# A nanobody against a Spiroplasma acyl carrier protein

The starting design was a nanobody (VHH) set against a largely helical face of the acyl carrier protein from an unclassified Spiroplasma. All structures here were computed, and every statement about binding is a prediction drawn from a modeled interface, not a measurement.

Target sequence: MNILKELKTLIDTENIRVRVKNITPTTKFAESGIDSLDLVNLAMAIESKHGITIDDATLLSLKEKSVQDFIDVIEKQVAAKNK

Starting nanobody: EVQLVESGGGLVQAGESLRLSCAASGSIHKDARVGWYRQPPGKQREGVAAIMSTSLIVYAESVKGRFAISKANAKNTVYLQMNSLRPEDTAVYYCKVYMMRLAYWGQGTQVTVSS

Backbone model:
């Protein structure tokens, strides 16, 4: 499972405009040009694909955090689902 | 199994207002996330506004202060009030409902804003 790759694919297919040349785990969403609505849309696509749920508060808090934080939330929810 | 039908689109002059409606064929769950998206001519679909499951509202920066999303759960309907319309708002507008880990999309309604 490579959430970073999935995120990059979704950014392209959802036509999300970014201000950075490369999305990396250290990229902060606030500096990337990905707005809160874009982040919600990315998360919902991943929720649907992996059959997971991310609560709204956690999801919206990611705006102030990094791509790695997003990956960590998703991986935690996937691990919890697979138990 | 939930079908969404948008209405209220049309041709308007810049600066005018339109109100879009999205009627659902079934109940919209109280925890649903609902939203509006648009596809400008020759471009891919982009997000406009959403109501989160906690009732928090998120807007694209380009529409903040001009558009207002709302919902009437008793009517299974989502609305988009669009004020101070600009030619760049010209697009097909789509309603989306996300519930039970499934996304439901409407077929779209055309909004054309002339200068």
């Amino acid at each position: 499972m490579n959430i970073l790759k999935e995120l990059k694919t979704l950014i392209d297919t959802e036509n999300i405009r970014v201000r950075v040349k490369n999305i990396t785990p250290t990229t902060k969403f606030a500096e990337s040009g990905i707005d809160s609505l874009d982040l919600v849309n990315l998360a919902m696509a991943i929720e649907s694909k992996h059959g997971i749920t991310i609560d709204d508060a956690t999801l919206l808090s990611l705006k102030e955090k990094s791509v790695q934080d997003f990956i960590d939330v998703i991986e935690k929810q996937v691990a919890a689902k697979n138990k | 199994e939930v079908q969404l039908v948008e209405s209220g689109g049309g041709l308007v002059q810049a600066g005018e207002s339109l109100r879009l409606s999205c009627a659902a064929s079934g109940s919209i769950h109280k925890d649903a996330r609902v939203g509006w998206y648009r596809q400008p001519p020759g471009k891919q679909r982009e997000g406009v506004a959403a109501i989160m499951s906690t009732s928090l509202i998120v807007y694209a920066e380009s529409v903040k202060g001009r558009f207002a999303i709302s919902k009437a759960n008793a009517k299974n309907t989502v609305y988009l009030q669009m004020n101070s319309l600009r030619p760049e708002d010209t697009a097909v507008y789509y309603c989306k409902v996300y519930m039970m880990r499934l996304a439901y999309w409407g077929q779209g309604t055309q909004v054309t804003v002339s200068s």

Residues are numbered sequentially along each chain, not by an antibody scheme. In the binder's CDR1, Arg33 lay against target Met44, formed salt bridges with Glu47 and Asp56, and hydrogen-bonded to the Ile54 backbone. CDR2 covered target Leu37, Val40, Asp56 and Leu60, while CDR3 reached Met44 and the loop from Gly51 to Thr53. From the framework, Tyr37 hydrogen-bonded to target Asn41, and Gln44 rested on target Asn15.

Each design below carried substitutions in the parent sequence, meaning the best nanobody up to that point.

## The loops around target Met44 and Asp56

The first design changed arginine 33 to tyrosine and valine 58 to serine. The arginine had made the salt bridges just described, and the valine had touched target Leu37. Predicted affinity was lower. No reliable pose emerged, so lost charge pairing and lost nonpolar contact were only possible explanations.

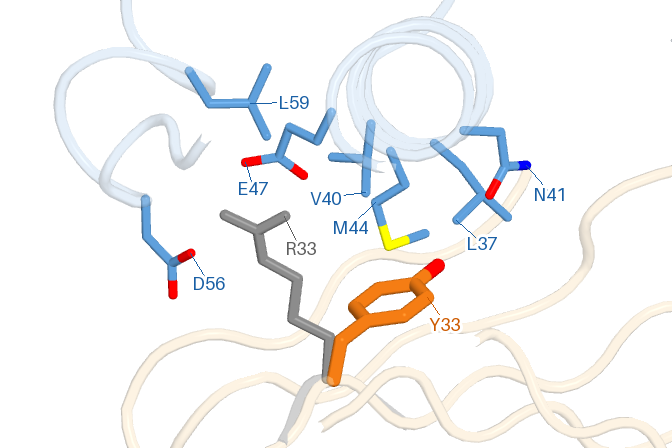
Arginine 33 to tyrosine, overlaid on the parent pose, with the old side chain gray, the new one orange and target residues, including Met44, Glu47 and Asp56, blue. Only one of the repeated predictions is pictured each time, with dashes for its possible hydrogen bonds; some don't hold up in repeat predictions, and the text doesn't count them.

The next design changed alanine 50 to serine and serine 53 to glutamine. Ala50 had grazed target Leu37, and Ser53 had hydrogen-bonded to target Asp56. The pair was predicted to diminish binding. Glutamine may not have reproduced the serine's bonding geometry, but the complex was too uncertain to tell.

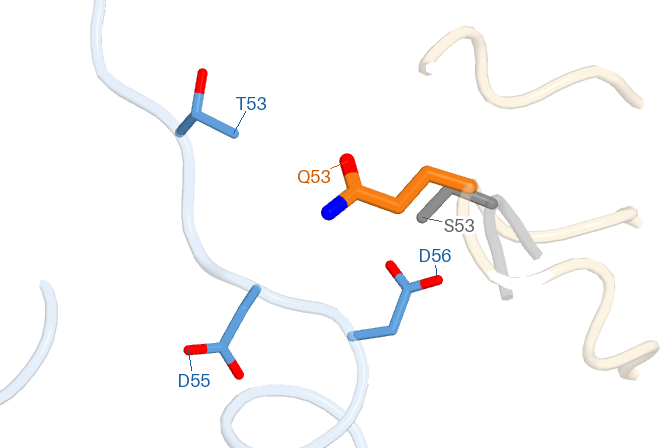
Serine 53 to glutamine, beside target Thr53, Asp55 and Asp56.

Arginine 33 to glutamate came with leucine 56 to isoleucine and tyrosine 98 to arginine. Arg33 and Tyr98 had both lain on target Met44, and Leu56 on target Leu60. Predicted affinity was much lower, and the binder could not be placed with confidence. A glutamate facing target Glu47 and Asp56 would probably be repelled, although its effect was not isolated.

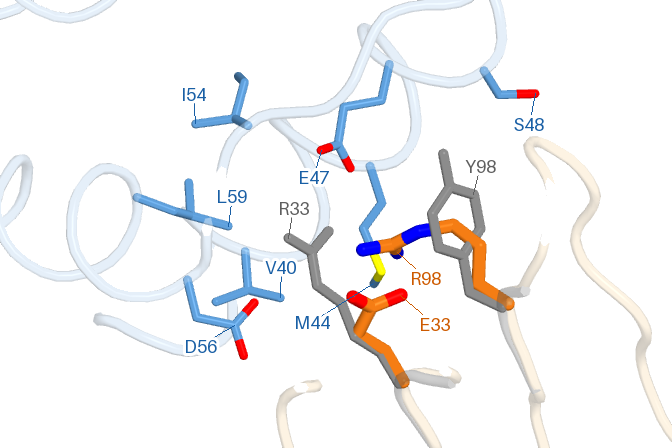
Tyrosine 98 to arginine and arginine 33 to glutamate, overlaid on the parent pose near target Met44, Glu47 and Asp56.

Another design combined arginine 33 to tyrosine, tyrosine 98 to isoleucine and arginine 101 to glutamine. The first two sites had shared target Met44, while Arg101 had touched target Gly51 and Ile52 and hydrogen-bonded to Thr53 and the Gly51 backbone. Together they were predicted to diminish binding greatly. No dependable pose remained, perhaps because the helix and loop contacts were disturbed at once.

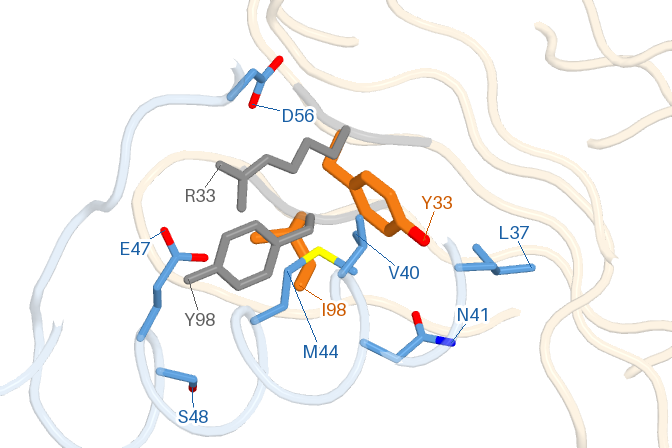
Arginine 33 to tyrosine and tyrosine 98 to isoleucine, overlaid on the parent pose near target Met44, Glu47 and Ser48.

Serine 53 to tyrosine, leucine 56 to phenylalanine and tyrosine 98 to arginine replaced residues that had met target Asp56, Leu60 and Met44, respectively. Predicted affinity came out far lower, with no trustworthy structure. Both designs containing Arg98 had fared badly, hinting that a charge there suited the methionine's surroundings poorly, but each carried other substitutions.

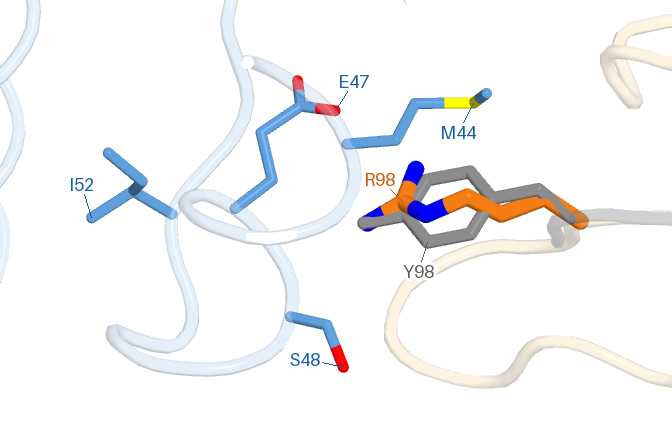
Tyrosine 98 to arginine, overlaid on the parent pose near target Met44, Glu47, Ser48 and Ile52.

## The target's stretch from Ser48 to Asp56

Isoleucine 28 to threonine was paired with arginine 101 to tyrosine. Ile28 had made no lasting target contact, whereas Arg101 had held the target's Gly51 loop. This design was predicted to boost binding and became the parent sequence.

In a shifted pose, Tyr101 lay against target His50 and Gly51, hydrogen-bonded to Lys81, and made a backbone-to-backbone bond with Ser48. Binder Gln44 and Met99 gained hydrogen bonds to target Asn15 and Ser48, respectively, and binder Met100 reached Gly51, while Ser53 let go of target Asp56. Since Thr28 still had no steady contact, the tyrosine was the likelier contributor, its flat ring plausibly suiting the exposed backbone at a glycine.

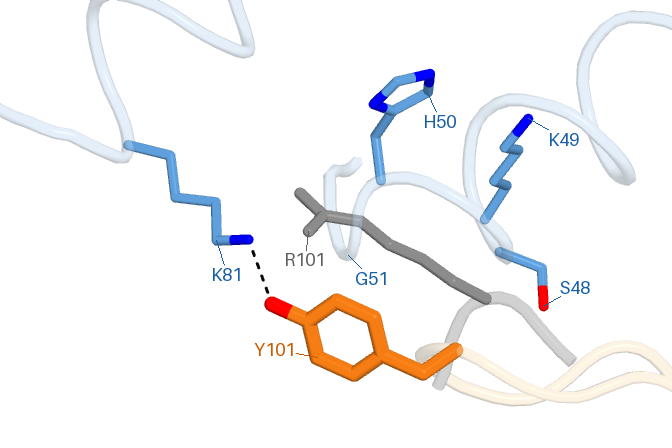
Arginine 101 to tyrosine, with the old binder overlaid on the new pose, near target Ser48, His50, Gly51 and Lys81.

The following design changed threonine 54 to aspartate and lysine 96 to serine. Thr54 had hydrogen-bonded to target Asp56, and Lys96 had only brushed target Glu14. Predicted affinity was lower. Asp54 made a backbone hydrogen bond to target Asp56 but brought two negative charges together, a likely penalty, and Ser96 had no steady partner. The pose also moved, restoring the bonds from binder Ser53 but costing CDR3 its backbone bonds to target Ser48.

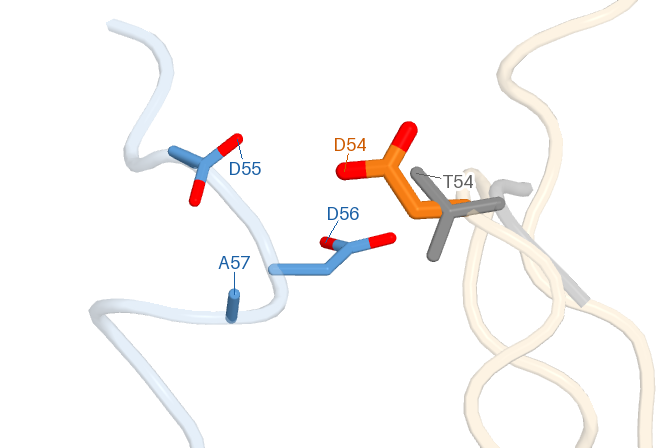
Threonine 54 to aspartate, with the old binder overlaid on the new pose, near target Asp55, Asp56 and Ala57.

Next came methionine 52 to leucine, serine 53 to arginine and alanine 103 to leucine. Met52 had sat against target Val40, Asp56 and Leu59, Ser53 had no stable contact in this parent, and Ala103 had scarcely reached target Ser48. Predicted affinity was higher, and all three were carried forward.

Leu52 fitted against target Val40, Asp56 and Leu60. Arg53 formed a salt bridge with target Asp56 and bonded to the Ile54 backbone, and Leu103 covered target Met44 and Ser48. As the pose adjusted, binder Lys96 reached target Asn41 and Met44, although CDR3 lost its backbone bonds to Ser48. Charge pairing and fuller burial of the methionine may both have helped.

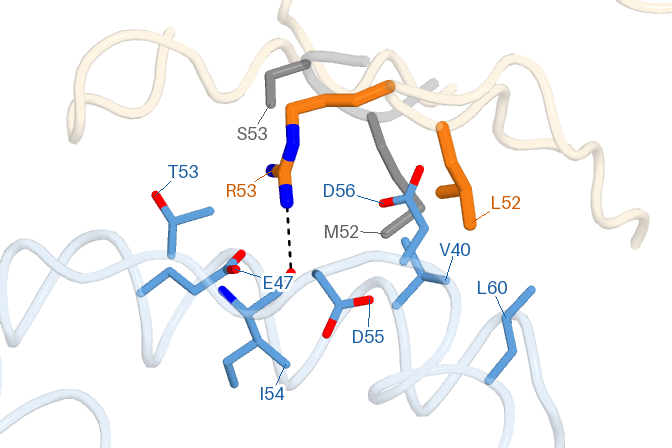
Methionine 52 to leucine and serine 53 to arginine, with target Val40, Glu47, Ile54, Asp56 and Leu60.

## The center of the site at target Met44 and Glu47

One design combined arginine 33 to leucine, arginine 53 to asparagine and lysine 96 to tyrosine. Both arginines had paired with target Asp56, Arg33 also with Glu47, and Lys96 had contacted target Asn41 and Met44. The combination was predicted to diminish binding sharply. The pose was unresolved, but removing all three positive charges may have left this acidic face without enough partners.

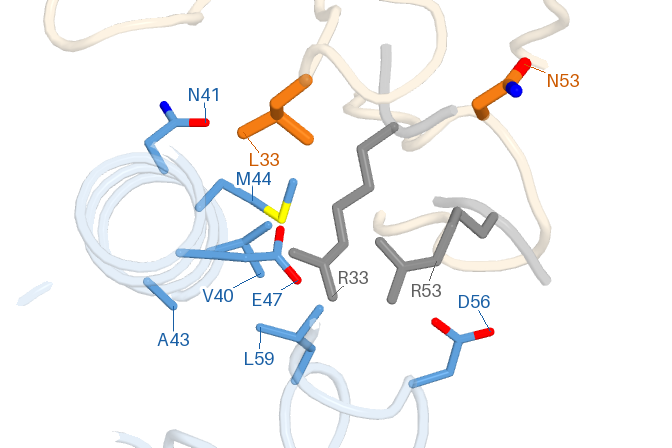
Arginine 33 to leucine and arginine 53 to asparagine, near target Met44, Glu47 and Asp56.

Arginine 33 to isoleucine was then tried with tyrosine 98 to leucine. Arg33 still had its salt bridges, and Tyr98 had lain across target Met44, Glu47 and Ser48 while bonding to the Ile52 backbone. Predicted affinity was much higher, making this the new parent sequence.

Ile33 rested on target Met44, and Leu98 kept the tyrosine's packing without its hydrogen bond. Binder Arg53 moved its salt bridge from target Asp56 to Glu47, and Tyr101 gained a bond to target Thr53. Compact aliphatic side chains apparently suited the methionine in this setting, with Arg53 supplying the charge. Neither substitution could be credited alone.

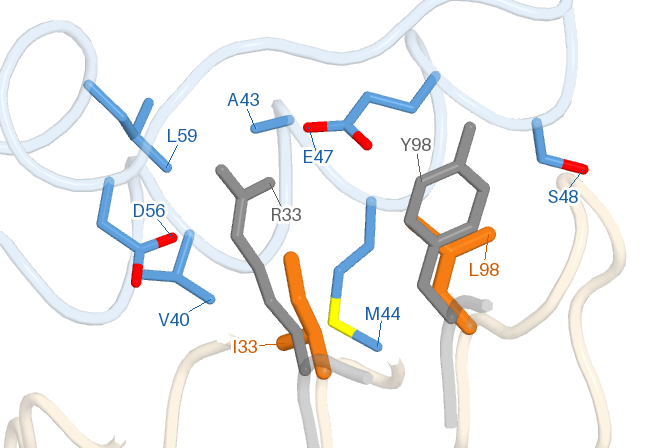
Arginine 33 to isoleucine and tyrosine 98 to leucine, around target Met44, Glu47 and Ser48.

## CDR2 and the flanks of the interface

Leucine 52 to glutamine accompanied valine 97 to phenylalanine. Leu52 had contacted target Val40, Asp56 and Leu60, and Val97 had just skimmed target Met44. These substitutions were predicted to diminish binding greatly. Both new residues kept the same neighbors, but binder Lys96 lost its bond to target Asn41 and a salt bridge it made with Glu14 in the parent. Burying a polar amide against nonpolar side chains may have been costly, and the phenylalanine may have disturbed the adjacent lysine.

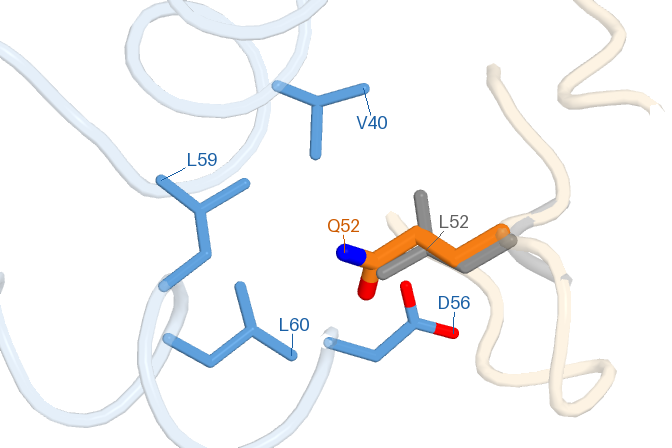
Leucine 52 to glutamine, among target Val40, Asp56, Leu59 and Leu60.

Arginine 53 to serine was combined with tyrosine 59 to phenylalanine and leucine 102 to glycine. Arg53 had paired with target Glu47, while the other two had lightly touched target Leu37 and Ser48, respectively. Predicted affinity was far lower. Ser53 hydrogen-bonded to target Asp56 and the light contacts persisted, but the salt bridge was gone, as was the bond from Tyr101 to target Thr53. Losing the charge was a plausible cause, though glycine could also have loosened CDR3.

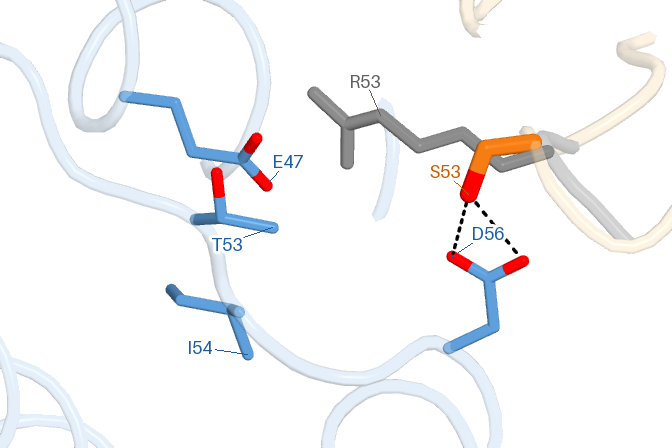
Arginine 53 to serine, with target Glu47, Thr53, Ile54 and Asp56.

Histidine 29 to leucine and lysine 30 to glutamate altered two CDR1 residues that had no consistent target contact. Predicted affinity was essentially unchanged, and the parent sequence was kept. Neither new residue engaged the target, which probably explained why even a charge reversal was tolerated.

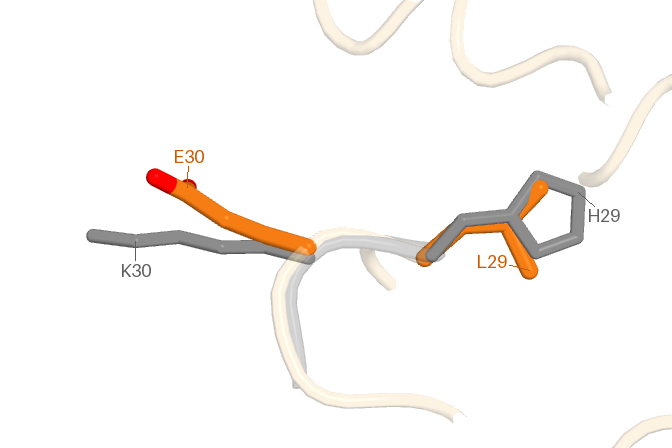
Histidine 29 to leucine and lysine 30 to glutamate, with no target residue near enough to draw.

A further design changed leucine 56 to lysine and leucine 103 to tryptophan. Leu56 had leaned on target Leu60, and Leu103 on target Met44 and Ser48. The result was a much lower predicted affinity. Those contacts survived, and Trp103 added a hydrogen bond to target Ser48, but binder Gln44 lost its bond to target Asn15, and Lys96 its links to Glu14 and Asn41. The large ring may have displaced that polar network, while lysine was probably a poor partner for a leucine.

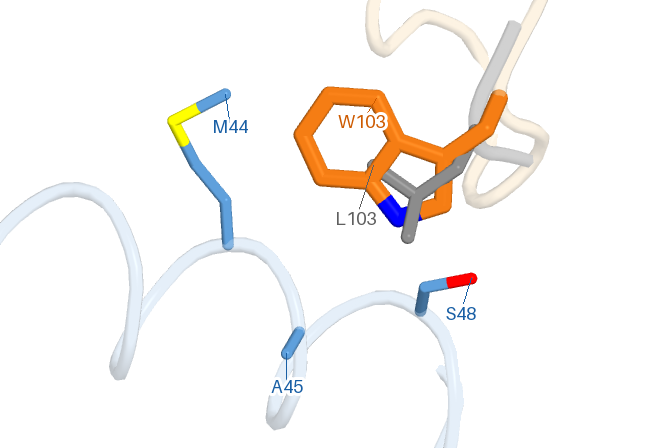
Leucine 103 to tryptophan, beside target Met44, Ala45 and Ser48.

Leucine 52 to lysine, lysine 96 to isoleucine and leucine 102 to threonine were made together. Leu52 had covered target Val40 and Leu60, Lys96 had engaged target Glu14, Asn41 and Met44, and Leu102 had grazed target Ser48. This set was predicted to diminish binding severely and gave no reliable pose. It likely put a charge on a nonpolar patch while removing one that had polar partners.

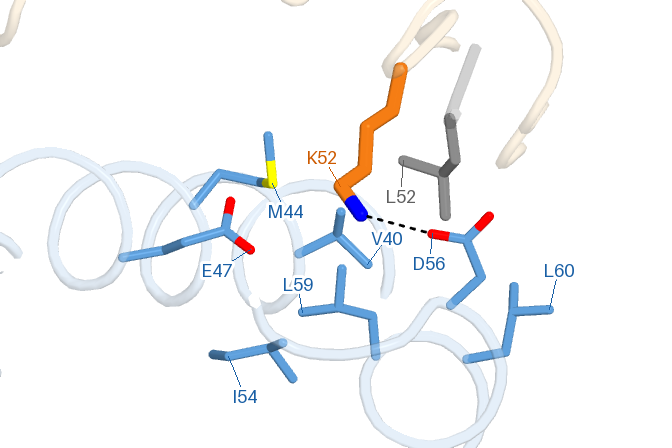
Leucine 52 to lysine, near target Val40, Asp56, Leu59 and Leu60.

Leucine 52 to glutamine appeared again, now with leucine 103 to proline. The first leucine had lain on the target's Val40 and Leu60 patch, the second on Met44 and Ser48. Predicted affinity was far lower, and the new contacts could not be assigned. Both nonpolar contacts were probably weakened, and proline may also have distorted the CDR3 backbone.

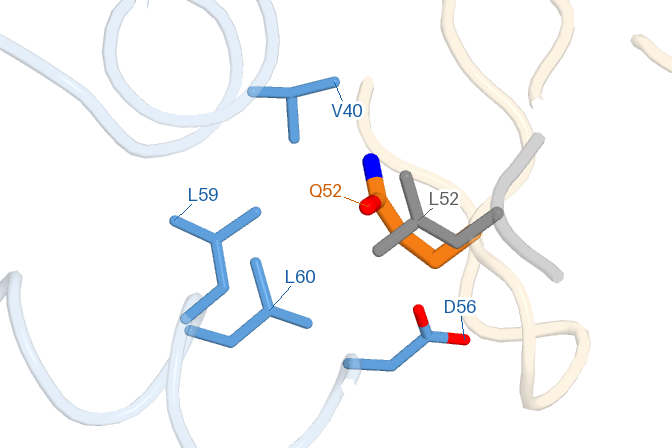
Leucine 52 to glutamine, overlaid on the parent pose among target Val40, Asp56, Leu59 and Leu60.

Within CDR2, alanine 50 to serine joined arginine 53 to threonine and threonine 54 to lysine. Ala50 had brushed target Leu37 and Val40, Arg53 had paired with target Glu47, and Thr54 had bonded to target Asp56. The design was predicted to diminish binding greatly. The nanobody took a different pose, with Ser50, Thr53 and Lys54 hydrogen-bonding to target Ser48, Asn41 and the Glu14 backbone, respectively. These bonds apparently did not compensate for the arrangement they replaced.

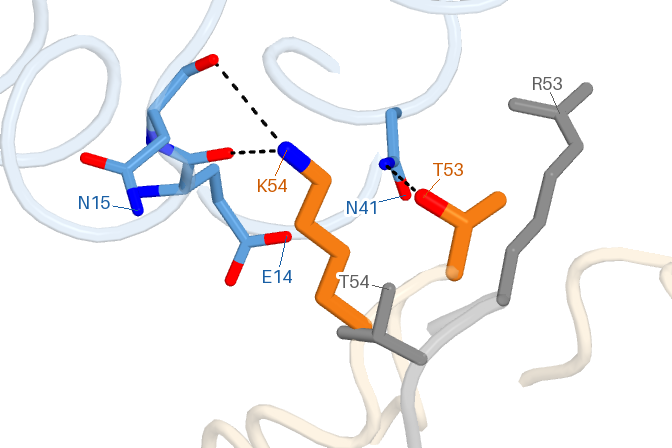
Arginine 53 to threonine and threonine 54 to lysine, with the old binder overlaid on the new pose, near target Glu14, Asn15 and Asn41.

## The interface as a whole

The best design was the one that introduced Ile33 and Leu98, having inherited Thr28, Leu52, Arg53, Tyr101 and Leu103. Its interface was modeled with confidence, and its predicted affinity was much higher than that of the starting design.

Final nanobody: EVQLVESGGGLVQAGESLRLSCAASGSTHKDAIVGWYRQPPGKQREGVAAILRTSLIVYAESVKGRFAISKANAKNTVYLQMNSLRPEDTAVYYCKVLMMYLLYWGQGTQVTVSS

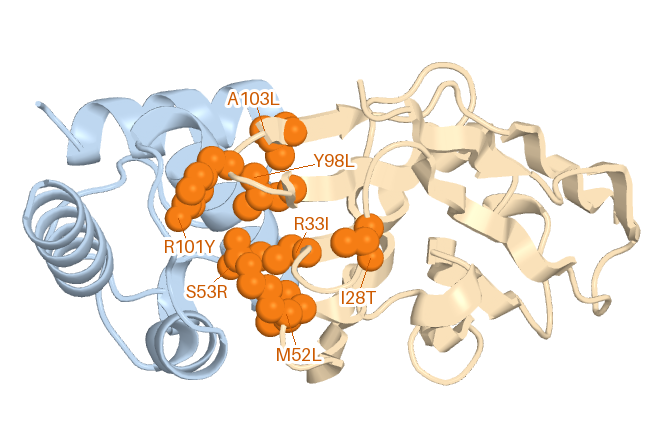
The whole final complex, with the target pale blue, the binder pale orange and the side chains that differ from the start as orange spheres.

The predictions favored medium-sized aliphatic side chains over the target's nonpolar surface: binder Ile33, Leu98 and Leu103 around target Met44, Leu52 and Leu56 over the Val40 and Leu60 patch, and Val58 on Leu37. Around these, they favored well-placed charges and hydrogen bonds. Binder Arg53 paired with target Glu47, Lys96 with Glu14 and Asn41, and neutral Thr54 with Asp56. The aromatic Tyr101 lay along the target's Gly51 loop, while framework Tyr37 held target Asn41, and Gln44 and the Arg45 backbone held target Asn15.

Because substitutions came in groups, lessons about single positions remain inferences. With that limit, the predictions argued against polar or charged residues at binder positions 52 and 56, an acid at 33 or 54, arginine at 98, tryptophan or proline at 103, and giving up the positive charges at 53 and 96.